# Designing a minibinder against phosphohistidine phosphatase

The target is phosphohistidine phosphatase from Aurantimonadaceae.

Target sequence: MSDAASRHCLLIVRHAHSSWALPGQRDHQRPLDDRGRREVPVTARAIADGGYVVSAVVCSTAARALETLDGLRPALPADCPERHSDDLYALGIEAYYAEANAASGGCVLIVGHNPMVEDFVSSLCGTGDGDSLRALRYGFPTAGLAIVTFEPGLAQIVPGAGRLRALLVPDRGED

Starting binder: QRHRLRELEVDLAAHDEEVPVVVSPSASGNPNEIEVRFSGLDGKERSLLMPADISDEEVAERVRDYFQ

A model of the two together, with the target as the first chain:
């Protein structure tokens, strides 16, 4: 299967809610908190219910992103190719475009950070279903899932090329 | 009822910082929405829509969530 096989879907997840840094703890190492651990199964269910066959994963190297990915694994194919990217943590949306274009297959999952995931989806999606683009105005929530599709035959993912099908928001579970 | 301009200070304990936040009516004029503006850590102006009927504490929580 060549890179010319058209990318038809990006699934973009913002890492789930994380603890605030402790003295001496680097930001890169902040783990998920109890809220984040509750959010991830909801996002995993949404991926599974959508019937997506994820062909590759690109995940930030931050602990909270990797922990989010770990919770999503029940929704992914066994042995799904997986790449961990420092650039998704350290750089701007150009890194998200680069990783999305480099990854293999038709449906790529990206796990990243705000503000980059919010800015990336805003830049990427020229159109959207229903009120999805308006929903983005409320912010890209932790563990949120943006589902983006592309027209067949697209040689490369560029600004404006995507259609935002949904921005799915996990239940906050507030009491 | 939450359609008047007001200012809040939102504590970002993990960043040892307070962030000024401006709450105003939405630019669309929709009375069920407020617009919440603040500077991101990158210095860029950020703007979020929120339901007009949430408390100032809920506004602060959603701004803190932005900085996750």
């Amino acid at each position: 299967m060549s890179d010319a096989a058209s990318r038809h879907c990006l699934l973009i997840v913002r890492h789930a809610h994380s603890s605030w840094a402790l003295p001496g703890q680097r930001d890169h190492q902040r783990p998920l908190d109890d809220r984040g651990r509750r959010e991830v199964p909801v996002t995993a269910r949404a991926i599974a219910d959508g019937g997506y066959v994820v062909s590759a994963v690109v995940c930030s190297t931050a602990a909270r992103a990797l922990e989010t990915l770990d919770g999503l694994r029940p929704a992914l194919p066994a042995d799904c190719p997986e790449r961990h990217s420092d650039d998704l943590y350290a750089l701007g949306i150009e890194a998200y475009y680069a990783e999305a274009n480099a990854a293999s297959g038709g449906c790529v999952l990206i796990v990243g950070h705000n503000p980059m995931v919010e800015d990336f989806v805003s830049s990427l999606c020229g159109t959207g279903d229903g009120d999805s683009l308006r929903a983005l105005r409320y912010g890209f929530p932790t563990a949120g899932l943006a589902i983006v599709t592309f027209e067949p035959g697209l040689a490369q993912i560029v600004p404006g090329a995507g259609r935002l099908r949904a921005l799915l928001v996990p239940d906050r579970g507030e009491d | 009822q939450r359609h008047r301009l007001r200012e809040l200070e939102v504590d970002l304990a993990a960043h040892d910082e307070e962030v000024p936040v401006v709450v105003s009516p939405s630019a669309s004029g929709n009375p069920n929405e407020i617009e919440v503006r603040f500077s991101g850590l990158d210095g860029k102006e950020r703007s979020l829509l929120m339901p007009a009927d949430i408390s100032d504490e809920e506004v602060a929580e959603r701004v803190r969530d932005y900085f996750q």

Every complex here is modelled, and every binding outcome is predicted rather than measured.

1. The first round makes two changes on the binder's strands, E33L and L49Q. E33 forms a salt bridge with target R134 and both hydrogen-bonds to and rests against target Y138. L49 lies against target R137 and Y138, pairing backbones with R137. Do the changes leave the target bound more firmly than the starting design does? No, far less firmly in the prediction, so the start remains the running best. L33 still touches Y138 but loses both polar bonds, while Q49 keeps its R137 contacts and leaves Y138. Either loss could be responsible.

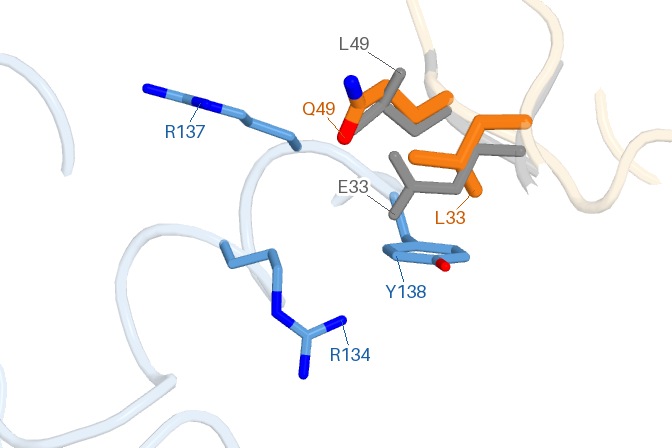
Binder changes E33L and L49Q beside target R134, R137 and Y138, with old side chains gray, new ones orange and target residues blue. Only one of the repeated predictions is pictured each time, with dashes for its possible hydrogen bonds; the text follows the consensus of the predictions, so the two can differ.

2. R64, on the binder's helix, only grazes target W20. What's the likely effect of R64A? Likely no real change in predicted binding, so the running best stands. Alanine grazes W20 too, suggesting that the long arginine adds little. Elsewhere, binder Y66 meets target P115, and binder D42 nears the similarly charged target D119.

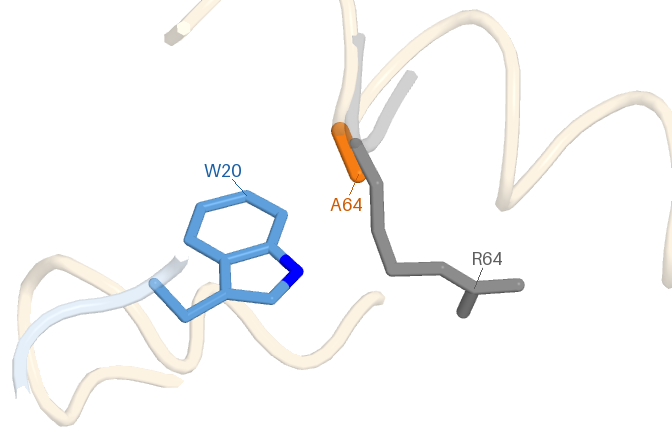
Binder change R64A beside target W20.

3. Binder P20 sits on a strand with no lasting target contact, while R64 skims target W20. P20T with R64A: keep or toss, binding-wise? Either, since predicted binding is about the same, and neither is carried forward. T20 stays off the target. A64 now rests against W20, apparently too small a contact to matter.

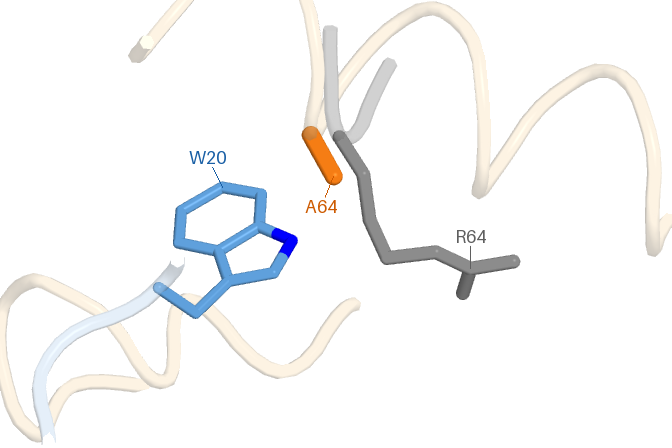
Binder change R64A with target W20.

4. Binder E17 lies in a loop and has no stable partner on the target. How would you characterise the impact of E17I on the bound state? The modelled bound state is essentially unaltered, and E17 stays. Isoleucine finds no partner either. Binder R62 no longer sits near the like charge of target R172, with no evident benefit.

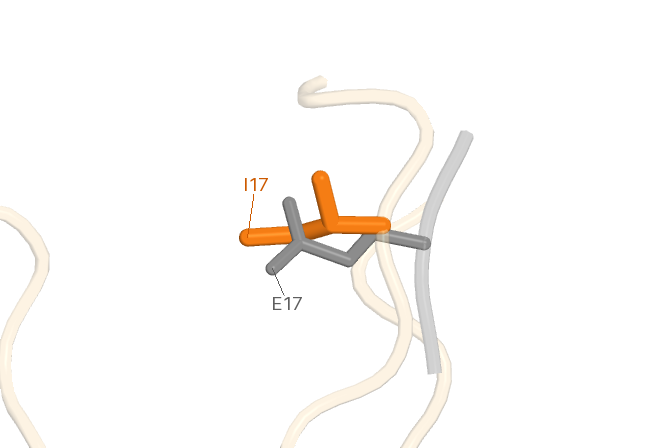
Binder change E17I, with no target residue near enough to draw.

5. E58, on the binder's helix, makes no consistent contact with the target. Does E58V leave the target bound more firmly than the running best does? No, about as firmly in the prediction, so it is set aside. Valine does not engage the target either, which probably explains why losing the charge matters so little.

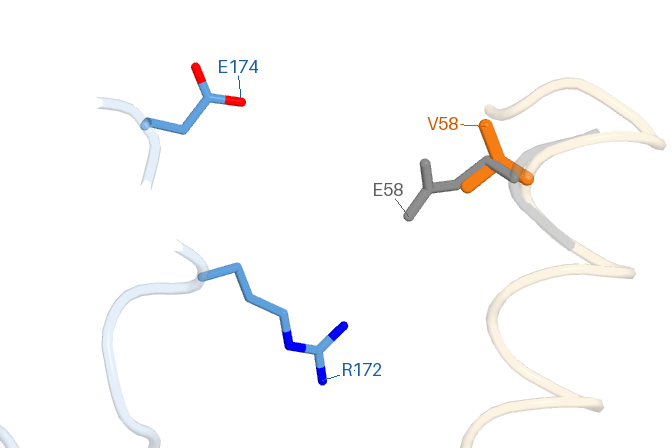
Binder change E58V with target R172 and E174.

6. The binder's last residue, Q68, rests against target H17, W20 and T142. It hydrogen-bonds to the side chain and backbone of target S18, and its own backbone bonds to target R30. What's the likely effect of Q68N? A predicted gain in binding, and this becomes the running best. N68 gives up T142 and the bond to the S18 side chain, but nestles against S18 and keeps the rest. Binder A13 also meets W20, and binder D42 nears target D119. Asparagine offers the same amide on a side chain one carbon shorter, which may fit this polar pocket more comfortably.

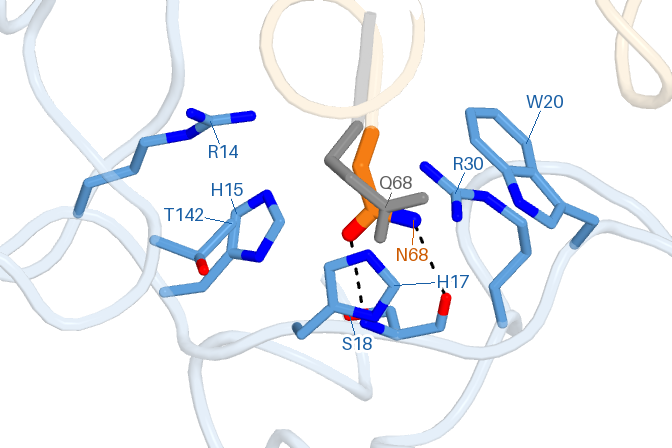
Binder change Q68N among target H17, S18, W20, R30 and T142.

7. Binder E33 holds target R134 and Y138. D65, on the binder's helix, forms a salt bridge with target R35, a hydrogen bond to target H17 and a backbone bond to target R14. E33Q with D65Y: keep or toss? Toss, as predicted binding worsens greatly. Q33 retains only its hydrogen bond to Y138. Y65 keeps the R14 bond, leans on H17 and target W20, and hydrogen-bonds to W20. Binder R64 gains contact with W20 and binder Y66 with target N114 and P115, while binder N68 leaves H17. The new contacts apparently cannot replace the lost salt bridges, though neither change is tested alone.

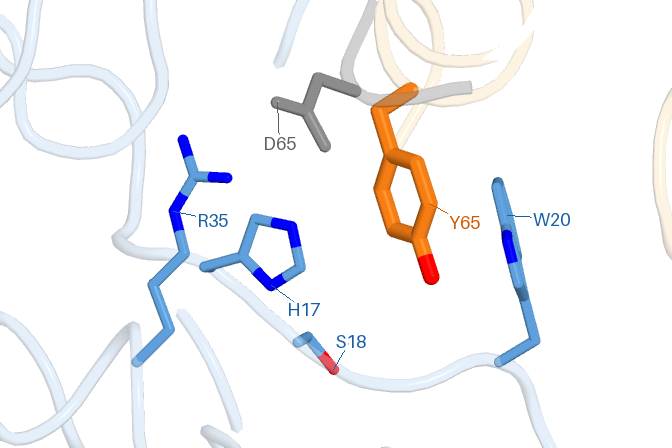
Binder change D65Y among target H17, S18, W20 and R35.

8. Binder loop residues A13 and A14 both lie against target W20. How would you characterise the impact of A13P with A14G on the bound state? The modelled bound state is stabilised, and both changes join Q68N in the running best. P13 stays against W20, while G14 has no lasting contact. Proline may stiffen the loop and present its ring to the tryptophan, and glycine may ease the turn, but their contributions cannot be separated.

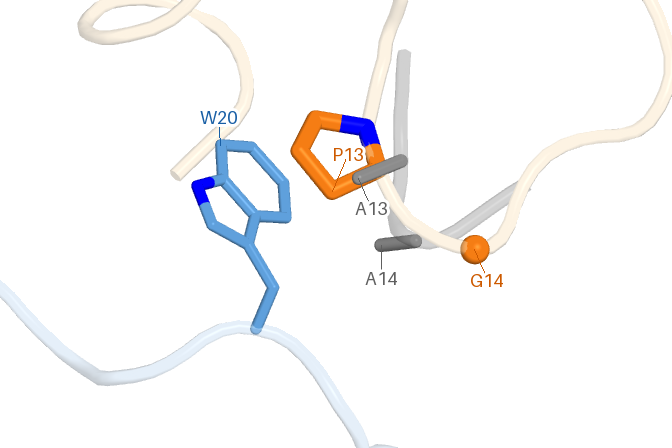
Binder changes A13P and A14G beside target W20.

9. Neither H15, in a binder loop, nor A60, on its helix, reliably touches the target. Do H15T and A60K leave the target bound more firmly than the running best does? No, the predicted hold is about as firm, and neither is adopted. The new side chains also stay clear, so they probably have little to influence.

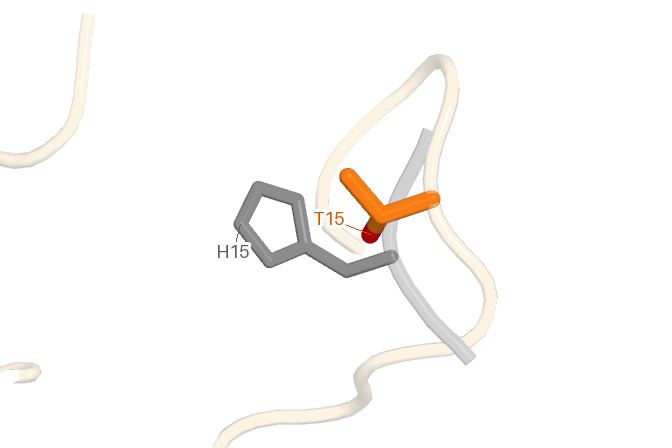
Binder change H15T, with no target residue within drawing range.

10. In the running best, helix residue E61 forms a salt bridge with target R172. What's the likely effect of E61H? No real change in binding is expected, and E61 stays. Histidine loses the bridge and merely brushes target R35. This charge pair seems dispensable, perhaps because water competes well for both partners.

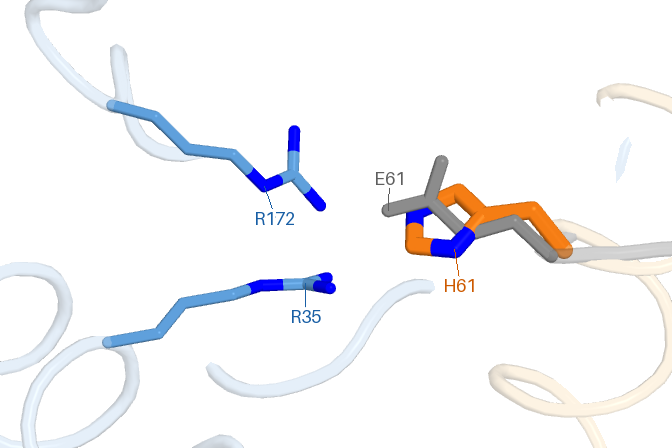
Binder change E61H with target R35 and R172.

11. Binder N68 sits against target H17, S18 and W20, with hydrogen bonds to the S18 backbone and target R30. N68T: keep or toss, binding-wise? Toss, because predicted binding worsens. Threonine still touches H17 and S18 and keeps its backbone bond to R30, but loses W20 and the S18 bond. Its short, branched side chain probably cannot reach where the amide does.

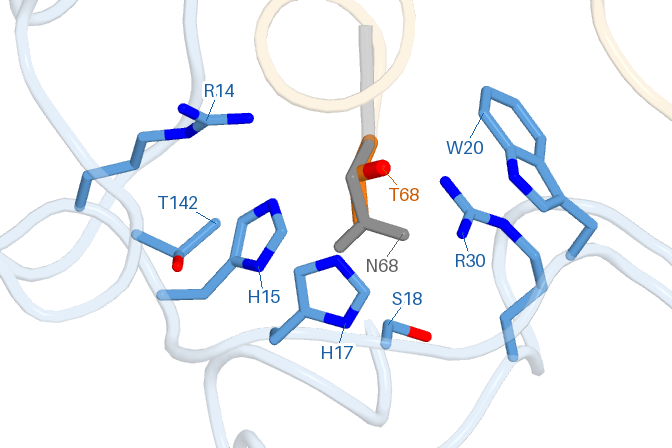
Binder change N68T among target H17, S18, W20 and R30.

12. Binder E7, on the first strand, and A60, on the helix, both lack lasting target contacts. How would you characterise the impact of E7R with A60K? The computed bound state is much the same, so the running best carries on. Neither new residue engages the target, suggesting that the added positive charge is too distant to count.

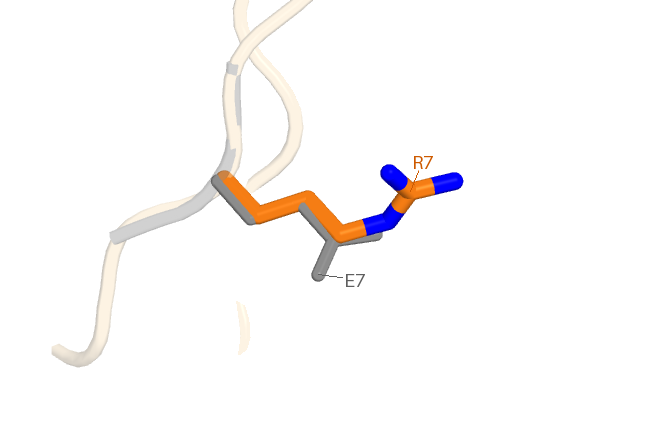
Binder change E7R, with no target residue close enough to show.

13. Binder P13 rests on target W20, while binder N68 engages target H17, S18, W20 and R30. Do P13M and N68H leave the target bound more firmly than the running best does? No, far less firmly in the prediction, and both are dropped. M13 still meets W20, but H68 keeps only its W20 contact. The lost hydrogen bonds point to a ring too bulky for the pocket, although removing the proline may also contribute.

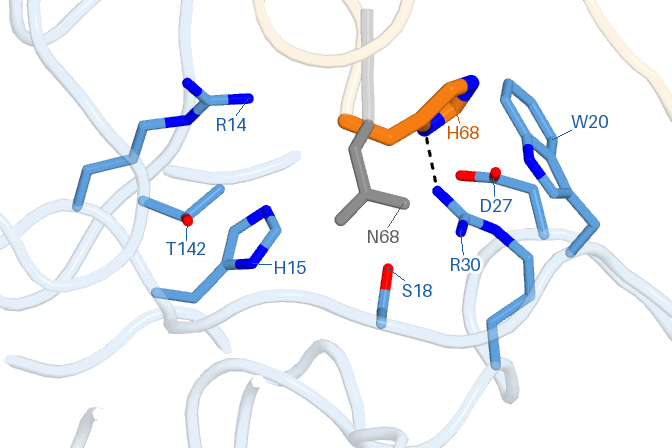
Binder change N68H among target S18, W20, D27 and R30.

14. Binder R64 still only brushes target W20 from the helix. What's the likely effect of R64L? Likely no real change in predicted binding, so arginine stays. L64 settles against W20, as does binder L12. The contacts do not explain why this extra hydrophobic packing brings no gain.

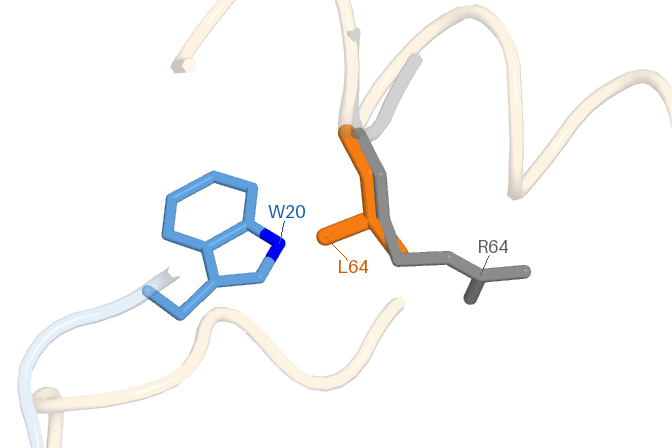
Binder change R64L beside target W20.

15. Binder R46 lies against target P115 and forms a salt bridge with target D119. On the same strand, L49 touches target R137 and Y138. R46Q with L49E: keep or toss? Toss, as modelled binding worsens. Q46 loses its hold on the target, whereas E49 preserves leucine's contacts, including the backbone bond, and adds a salt bridge with R137. Losing R46 looks the likelier cause, though a cost from placing a charge at position 49 cannot be excluded.

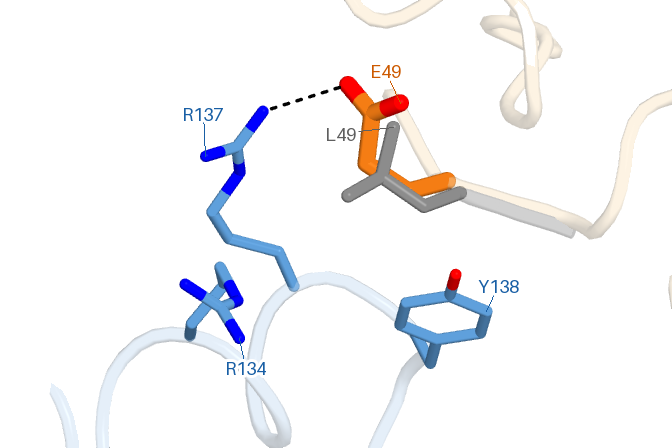
Binder change L49E beside target R134, R137 and Y138.

The best design overall carries A13P, A14G and Q68N. It is predicted to bind better than the start, and its interface is modelled with confidence.

Final binder: QRHRLRELEVDLPGHDEEVPVVVSPSASGNPNEIEVRFSGLDGKERSLLMPADISDEEVAERVRDYFN

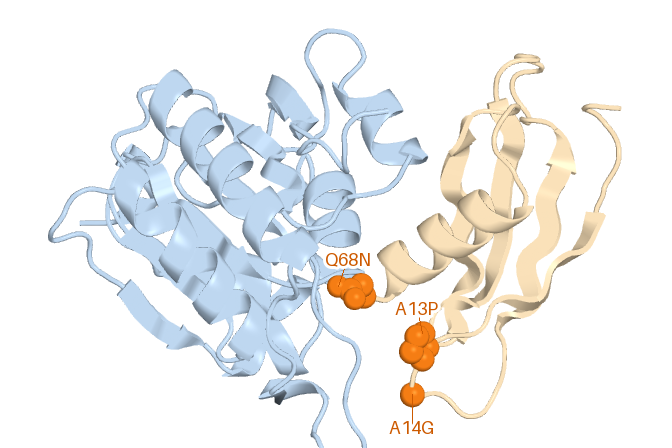
The whole final complex, with the target pale blue, the binder pale orange and the side chains that differ from the start as orange spheres.

The predictions favor a short amide at binder position 68, against target H17, S18 and W20. Asparagine does better than glutamine or threonine, and a design carrying histidine fares far worse. They also favor proline and glycine together at binder positions 13 and 14, with the proline against W20. Extra packing on W20 from binder position 64 brings no predicted gain.

The models further favor keeping the binder's charged anchors: E33 facing target R134 and Y138, D65 facing target R35 and H17, and R46 facing target D119 and P115. Hydrophobic L49 is the safest choice where the binder's strand pairs with target R137. Avoid neutralising those anchors or making position 49 polar, bearing in mind that this evidence comes from paired changes. The salt bridge from binder E61 appears optional, and the changes tried at binder positions 7, 15, 17, 20, 58 and 60, which lack lasting contacts, leave predicted binding about where it is.